# Designing a nanobody against an anti-sigma factor antagonist

The target is an anti-sigma factor antagonist from Pseudomonadota.

Target sequence: MDVKTSEQSGIKIVAVSGEVDLSTSPQVRDALLDCILGGSSVVVDLSQVAYIDSSGVASLVEAFQNAKSRGQGFALANVGETPLRVLQLARLDQVFVIHDAVDDAVSSMS

Starting nanobody, numbered sequentially along its chain: QVQLQESGGGLVQPGGSLRLSCAASGTLFRHAIMGWYRQAPGKERELVASIIRDIFTRYAESVEGRFTISRDNVKNTLYLQMNSLKPEDTAMYYCRDILGESWGQGTQVTVSS

Computed backbone of the complex, before any changes:
Amino acid sequence: MDVKTSEQSGIKIVAVSGEVDLSTSPQVRDALLDCILGGSSVVVDLSQVAYIDSSGVASLVEAFQNAKSRGQGFALANVGETPLRVLQLARLDQVFVIHDAVDDAVSSMS
Amino acid sequence: QVQLQESGGGLVQPGGSLRLSCAASGTLFRHAIMGWYRQAPGKERELVASIIRDIFTRYAESVEGRFTISRDNVKNTLYLQMNSLKPEDTAMYYCRDILGESWGQGTQVTVSS
Repeated sequence: MDVKTSEQSGIKIVAVSGEVDLSTSPQVRDALLDCILGGSSVVVDLSQVAYIDSSGVASLVEAFQNAKSRGQGFALANVGETPLRVLQLARLDQVFVIHDAVDDAVSSMS
Repeated sequence: QVQLQESGGGLVQPGGSLRLSCAASGTLFRHAIMGWYRQAPGKERELVASIIRDIFTRYAESVEGRFTISRDNVKNTLYLQMNSLKPEDTAMYYCRDILGESWGQGTQVTVSS
């Protein structure tokens, strides 16, 4: 599992690759919170994530709540079919802003 | 593996309250996304409330403001506080790890005058 952070138009792009589960989700959470506590809006790029479990979902929710409380943007991009179904089962597809592409997510925050 | 035991159902007058409990066995309860579902006669099961850890809850529109989901991760117990009960809330209530395959046996809630 790998987490890479970049920036586009003042928006932090956090690209996650691999499985997001109990052992790996703290790294994702920490990367997201670092961006948010630093004052940035965030797009989470899930294009390389084929699997996410409840621990991964909870990490995304924690970051989302922190961003919302600070008035910062938070969106998901490139959500694969399997992670999307996990979000839908938890009714989070109506909570997260989800875009097909990172560029779309960044544009929506500008 | 994961076993779920619901309790607390019963017969109650409209406007009354009940508190449902769900005892879970299993080492990963605190990491699970837990939910309460209900199934009225002739209807499909519907998600009533969900909780992610102890930080995020969601409710079906029909119960929002009346029902409260909570969890105790030390006791591995999920709760549903149901206030201002209506006849429409009559159903078998189930707890579940939303992403899992396990169902409990359910506890019947009947609201009638």

Every structure and binding outcome here is a computed prediction, with no assay behind it.

## Mutant 1: positions 31, 50 and 56

Does the nanobody hold on as well with asparagine in place of His31, aspartate in place of Ser50 and leucine in place of Phe56? In CDR1, His31 touches the target's Leu22 and Ser54. In CDR2, Ser50 grazes target Ala90, while Phe56 covers Val61, Gln65, Leu92 and Val95.

Yes, and even better, by prediction. This becomes the template, the design that further replacements build on. Asn31 keeps only a backbone hydrogen bond to target Ser54 and Leu56 touches only Val61, but Asp50 forms a salt bridge with target Arg91. That charge pairing may outweigh the lost packing, though no replacement is tested alone.

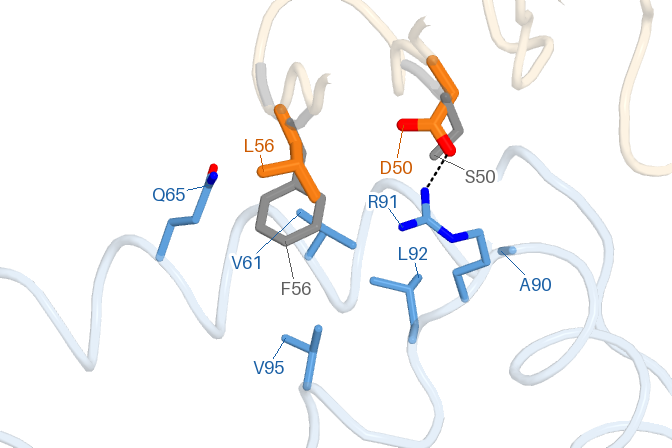
Replacements at 50 and 56 (old side chains gray, new orange) near target Val61 and Arg91 (blue). In every panel, a dashed line is a polar contact in that particular model; a bond that most other predictions lack is treated as absent in the text.

## Mutant 2: positions 31 and 58

Weaker or stronger: histidine in place of Asn31 and glutamine in place of Arg58? Asn31 bonds to target Ser54. Arg58, in CDR2, hydrogen-bonds to the backbone of the target's Ala90 and Arg91, and lies against Arg91 despite their like charges.

Weaker, the prediction says. His31 regains target Leu22, but Gln58 keeps only the Ala90 bond, and Asp50's salt bridge disappears. Arg58 may help hold that pair together.

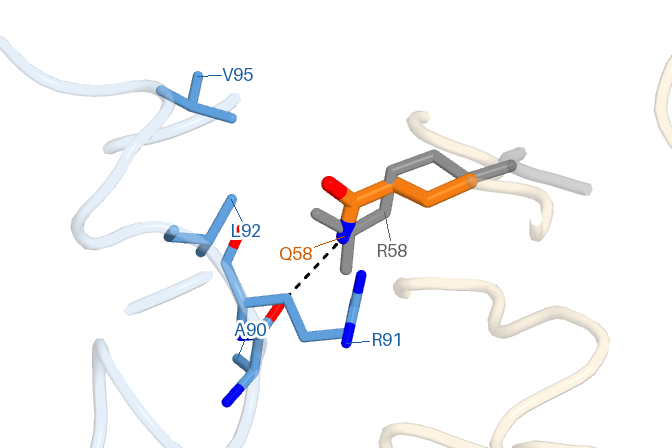
Glutamine in place of Arg58, near target Ala90 and Arg91.

## Mutant 3: positions 31 and 55

Would you expect serine in place of Asn31 and phenylalanine in place of Ile55 to help? Asn31 bonds to target Ser54. Ile55, in CDR2, rests on the target's helical Ala58, Val61 and Glu62, with a backbone hydrogen bond to Gln65.

No, they should hinder engagement. Both hydrogen bonds go, although the nanobody's Ala32 picks up one to target Ser54. The bulky ring may displace the loop's backbone.

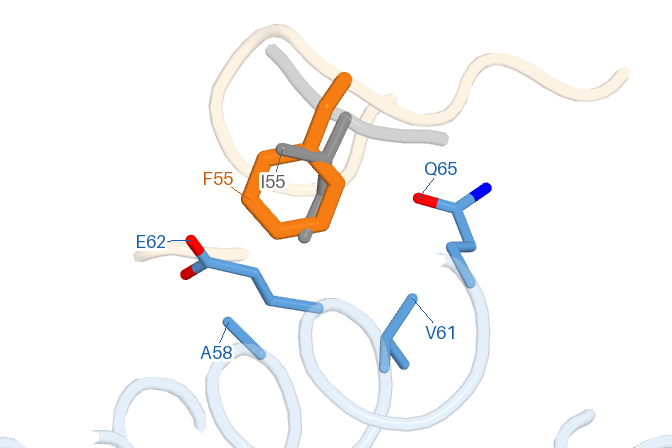
Phenylalanine in place of Ile55, near target Val61 and Gln65.

## Mutant 4: positions 31, 58 and 98

Is the binder better with histidine in place of Asn31, glutamine in place of Arg58 and valine in place of Ile98? The old residues meet the target at Ser54, at Ala90 and Arg91, and, from CDR3, faintly at Leu89.

No, it is predicted worse. Val98 settles against target Leu89, but as in mutant 2 the salt bridge is missing, probably the greater loss.

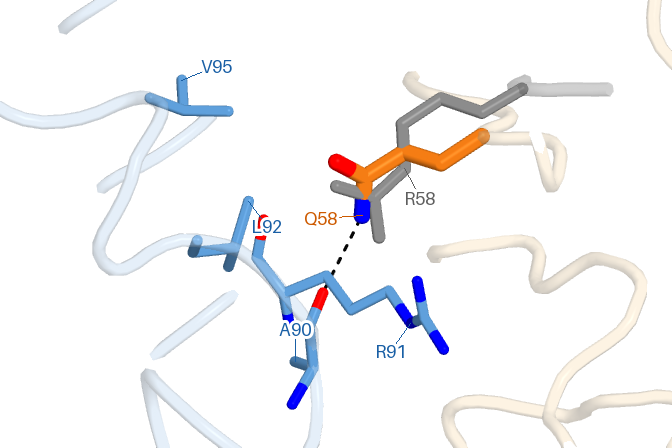
Glutamine in place of Arg58, beside target Ala90 and Arg91.

## Mutant 5: positions 33 and 58

Could leucine in place of Ile33 and isoleucine in place of Arg58 cost some grip? Ile33, in CDR1, touches the target's Ser54 and Val57, while Arg58 bonds to its Ala90–Arg91 loop.

Yes, the predicted grip loosens sharply. Leu33 keeps the same partners, and Ile58 touches target Arg91, Leu92 and Val95. This greasy contact apparently cannot make up for the lost hydrogen bonds and salt bridge.

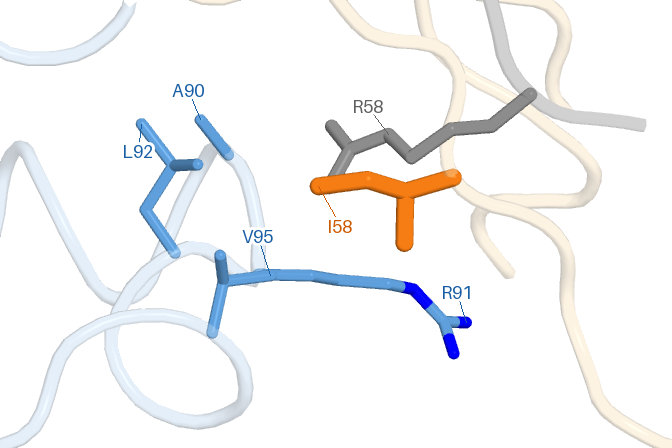
Isoleucine in place of Arg58, near target Arg91, Leu92 and Val95.

## Mutant 6: positions 56, 58 and 98

Before ordering glutamine in place of Leu56, methionine in place of Arg58 and leucine in place of Ile98, should we worry about binding? The old residues touch target Val61, the Arg91 loop and, just barely, Leu89.

Yes, predicted binding suffers badly, and no reliable pose emerges. Plausibly, glutamine is too polar for target Val61 and methionine cannot supply arginine's hydrogen bonds.

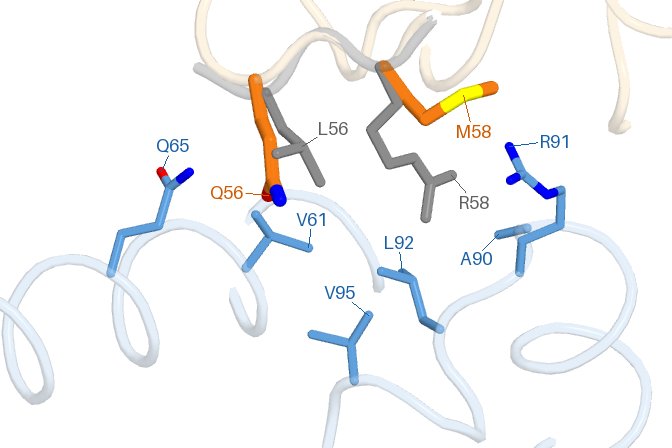
Gln56 and Met58 laid onto the earlier pose, near target Val61 and Arg91.

## Mutant 7: positions 56 and 58

Does the hold survive isoleucine in place of Leu56, which touches target Val61, and lysine in place of Arg58, which bonds to the Arg91 loop?

No, the modelled hold is far poorer, and the pose is uncertain. Lysine keeps the charge but lacks arginine's flat, multi-donor tip. That may matter, as may isoleucine's different branching.

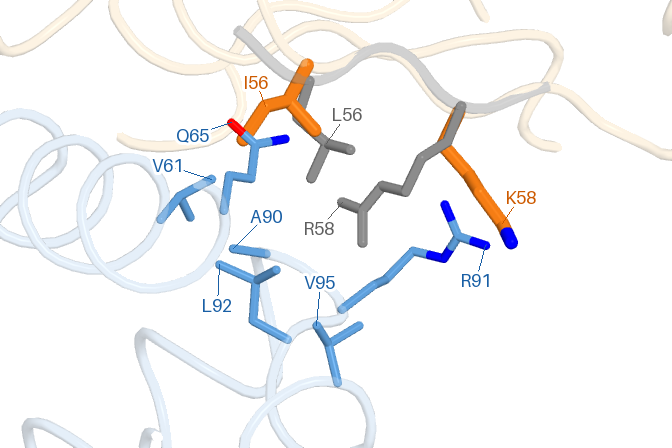
Ile56 and Lys58 laid onto the earlier pose, near target Val61 and Arg91.

## Mutant 8: positions 31 and 55

Weaker or stronger: histidine in place of Asn31 and leucine in place of Ile55? Asn31 bonds to target Ser54, and Ile55 spans Ala58, Val61, Glu62 and Gln65.

Stronger, as computed, and this becomes the template. His31 adds contact with target Leu22, Leu55 keeps all of isoleucine's partners, and the nanobody's Glu101 and Ile98 now rest on target Leu89. The extra packing probably helps, though the credit cannot be divided.

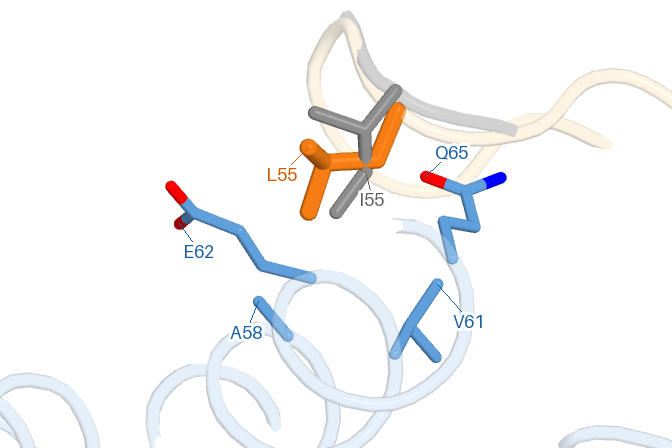
Leucine in place of Ile55, near target Ala58, Val61, Glu62 and Gln65.

## Mutant 9: positions 55, 98 and 99

Should methionine in place of Leu55, arginine in place of Ile98 and glutamate in place of Leu99 help engagement? Leu55 lies on the target's Val61 helix, Ile98 on its Leu89, and Leu99 on its Ser54, Val86 and Leu89.

No, they should hinder it severely, and no dependable pose is found. Putting charges against a largely hydrophobic patch is the likely problem.

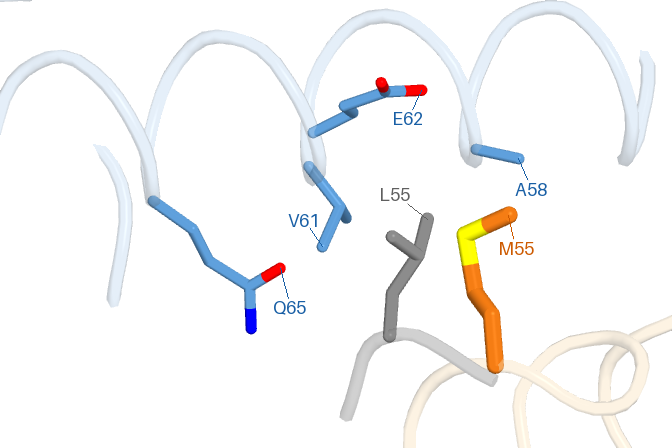
Methionine in place of Leu55, near target Val61 and Glu62.

## Mutant 10: positions 55, 56 and 58

Do isoleucine in place of Leu55, phenylalanine in place of Leu56 and leucine in place of Arg58 make a better binder? Both old leucines touch target Val61, and Arg58 holds the Arg91 loop.

No, it is predicted worse. Phe56 spreads onto target Gln65, Leu92 and Val95, and Leu58 touches Arg91 and Val95. However, Ile55 leaves Ala58 and Val61 and the salt bridge breaks, which seems to outweigh the gains.

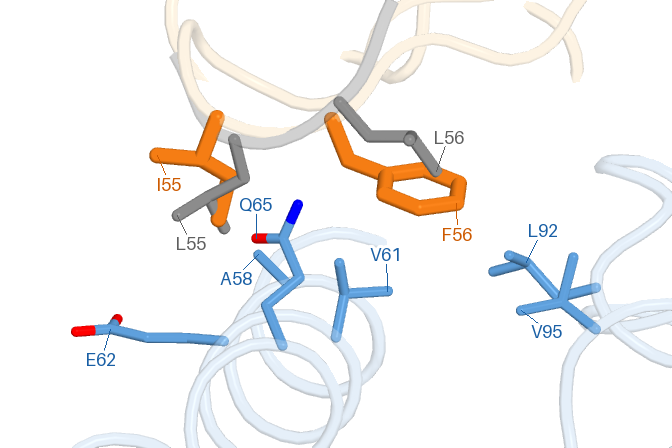
Ile55 and Phe56 replacing leucines, near target Val61, Gln65 and Val95.

## Mutant 11: positions 50 and 56

Could glutamate in place of Asp50, the partner of target Arg91, and phenylalanine in place of Leu56, on target Val61, loosen the grip?

Yes, the computed grip is much looser. Phe56 adds target Gln65 and Leu92, but Glu50 only brushes Ala90 and forms no salt bridge, and Arg58 loses its bond to Ala90. Side-chain length seems to matter as well as charge.

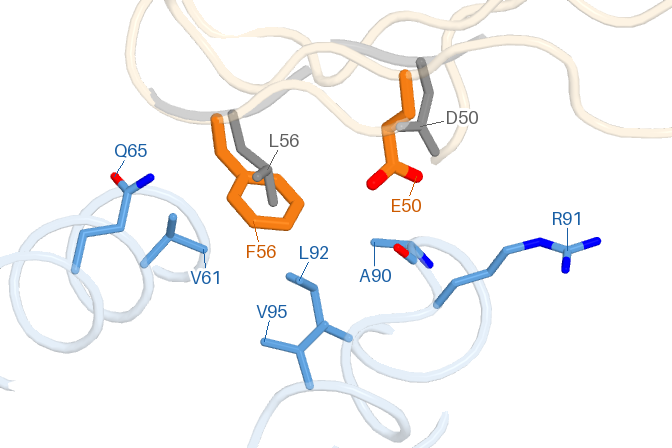
Glu50 and Phe56 replacing aspartate and leucine, near target Arg91 and Val61.

## Mutant 12: positions 52, 58 and 98

Would binding suffer with glutamate in place of both Ile52 and Arg58, and serine in place of Ile98? Ile52, in CDR2, touches target Ala58 and Leu92, Arg58 the Arg91 loop, and Ile98 Leu89.

Yes, heavily, according to the prediction, which settles on no clear pose. Hydrophobic contacts give way to polar groups, and glutamate cannot donate arginine's hydrogen bonds, so several causes are possible.

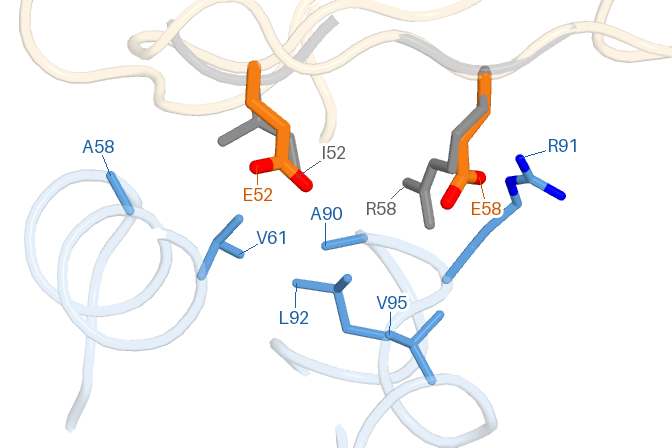
Glu52 and Glu58 laid onto the earlier pose, near target Ala58, Arg91 and Leu92.

## Mutant 13: positions 53 and 58

Does the nanobody hold on as well with leucine in place of Arg53, which touches target Ala58 from CDR2, and aspartate in place of Arg58, which lies against target Arg91?

No, it is predicted to hold far less well, with no trustworthy pose. An acid near target Arg91 looks attractive, but Asp58 probably forfeits the bonds to that loop's backbone and may repel the nanobody's Asp50.

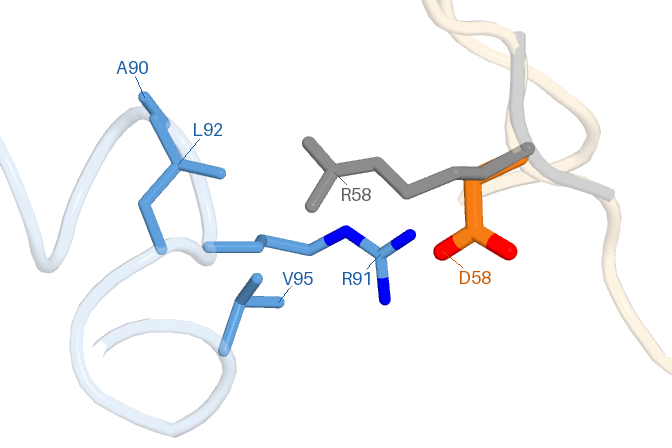
Asp58 laid onto the earlier pose, near target Ala90 and Arg91.

## Mutant 14: positions 33 and 58

Weaker or stronger: valine in place of Ile33, on target Ser54 and Val57, and isoleucine in place of Arg58, on the Arg91 loop?

Weaker, in the prediction. Val33 keeps its partners and Ile58 reaches target Leu92 and Val95, but the salt bridge vanishes again, reinforcing the idea that Arg58 supports it.

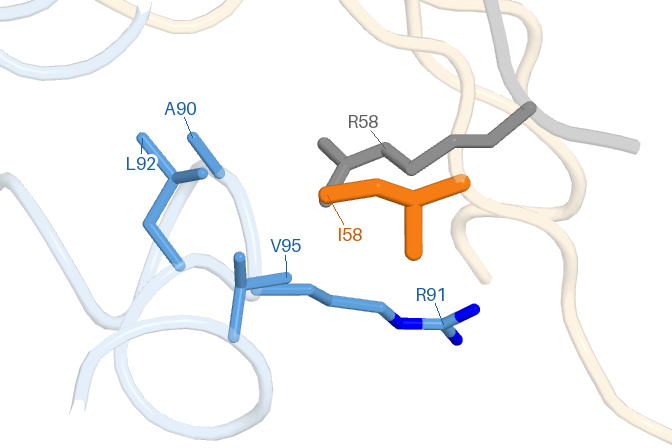
Isoleucine in place of Arg58, beside target Arg91, Leu92 and Val95.

## Mutant 15: positions 56 and 98

Would you expect help from phenylalanine in place of Leu56, on target Val61, and leucine in place of Ile98, on target Leu89?

No, predicted engagement drops steeply. Phe56 adds target Gln65, but Leu98 finds no lasting contact, Glu101 leaves target Leu89, and Leu55 leaves target Ala58. Packing seems to suffer in both loops.

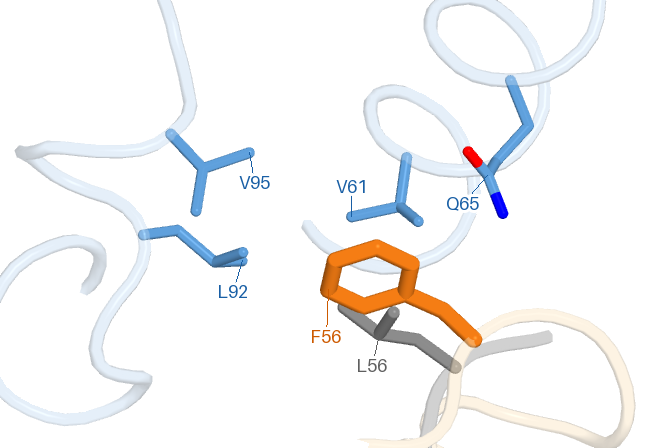
Phenylalanine in place of Leu56, near target Val61 and Gln65.

## Mutant 16: positions 56 and 98

Is the binder better with phenylalanine in place of Leu56 and valine in place of Ile98, again changing the contacts with target Val61 and Leu89?

No, it is predicted worse, though less severely than mutant 15. Val98 still skims target Leu89 and Ala90. These two mutants differ only at 98, suggesting that valine's isoleucine-like branching fits better than leucine's.

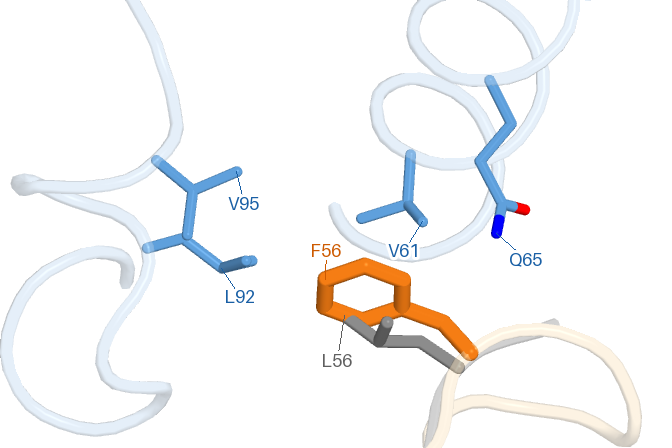
Phenylalanine in place of Leu56, beside target Val61, Gln65 and Leu92.

## Mutant 17: positions 31, 53 and 55

Could phenylalanine in place of His31, leucine in place of Arg53 and isoleucine in place of Leu55 cost some grip? His31 touches target Leu22 and Ser54, and the other two share target Ala58, with Leu55 also bonding to Gln65.

Yes, the modelled grip loosens greatly. Phe31 extends to target Ser55 and Ala58, and Leu53 keeps Ala58, but the Gln65 bond goes, and Ile33, Ile52 and Ile98 each lose a target contact. The larger ring may push the nanobody out of position.

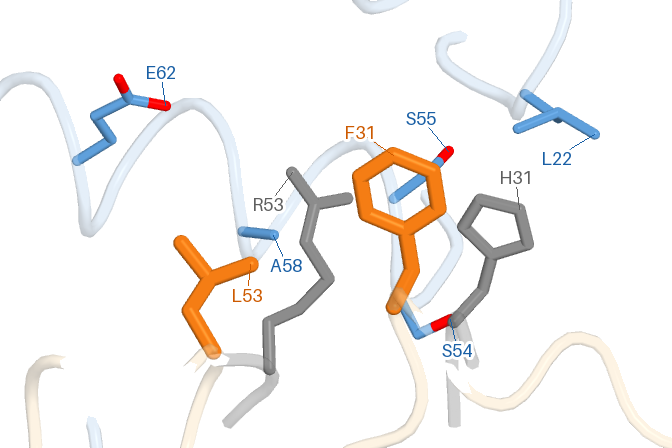
Phe31 and Leu53 replacing histidine and arginine, near target Leu22, Ser55 and Ala58.

## Mutant 18: positions 28, 33 and 98

Does binding suffer with valine in place of Leu28, leucine in place of Ile33 and valine in place of Ile98? Leu28, in CDR1, grazes target Leu22, Ile33 touches Ser54 and Val57, and Ile98 touches Leu89.

Yes, predicted binding declines. Val28 makes no consistent contact, Leu33 shifts to target Ala90, and Val98 hardly reaches Leu89. Small packing losses probably add up.

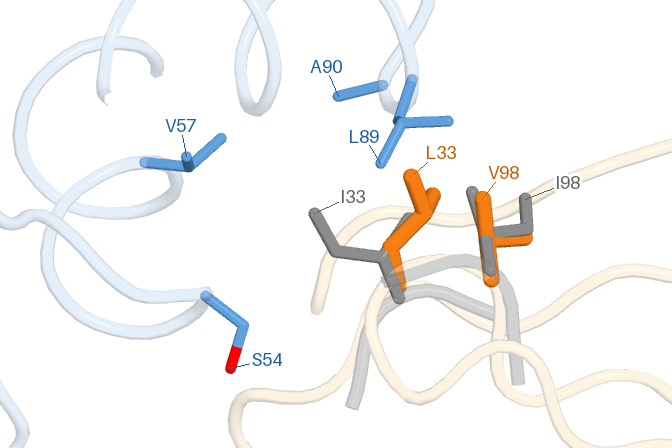
Leu33 and Val98 replacing isoleucines, near target Val57, Leu89 and Ala90.

## Mutant 19: positions 33, 50 and 56

Is the hold as good with valine in place of both Ile33 and Leu56, and glutamine in place of Asp50? Ile33 touches target Ser54 and Val57, Leu56 touches Val61, and Asp50 pairs with Arg91.

No, the predicted hold is far weaker, and the pose is unresolved. Neutral glutamine cannot form a salt bridge, and the shorter valines may leave gaps.

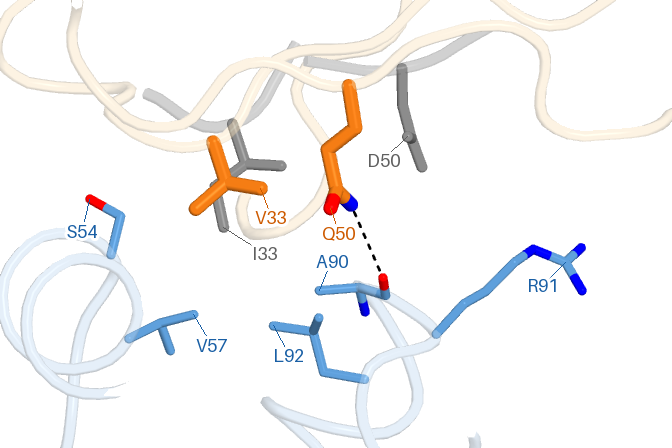
Val33 and Gln50 replacing isoleucine and aspartate, near target Val57 and Arg91.

## What this target wants

The best design is mutant 8, with a confidently modelled interface and predicted binding far better than the starting nanobody's. It carries aspartate in place of Ser50, leucine in place of Ile55 and leucine in place of Phe56.

Final sequence: QVQLQESGGGLVQPGGSLRLSCAASGTLFRHAIMGWYRQAPGKERELVADIIRDLLTRYAESVEGRFTISRDNVKNTLYLQMNSLKPEDTAMYYCRDILGESWGQGTQVTVSS

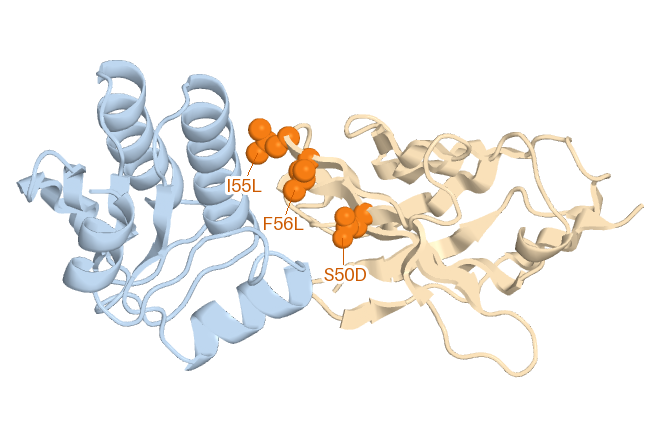
The final complex, with the target pale blue, the nanobody pale orange and side chains changed from the start as orange spheres.

At the target's Ala90–Arg91 loop, the predictions favor a short acid at nanobody position 50 and arginine at 58. Every mutant that changes either of these fares worse, though always alongside other replacements.

Along the target's helices, they favor medium-sized aliphatic side chains: Ile33 on target Val57, Ile52 on Ala58, Leu55 and Leu56 on Val61, and Ile98 and Leu99 on Leu89. His31 suits target Leu22 and Ser54, and backbone hydrogen bonds to target Ser54 and Gln65 appear worth preserving.

They argue against charged or polar replacements at those aliphatic positions, phenylalanine at 31, 55 or 56, and trading the polar contacts around target Arg91 for more hydrophobic surface.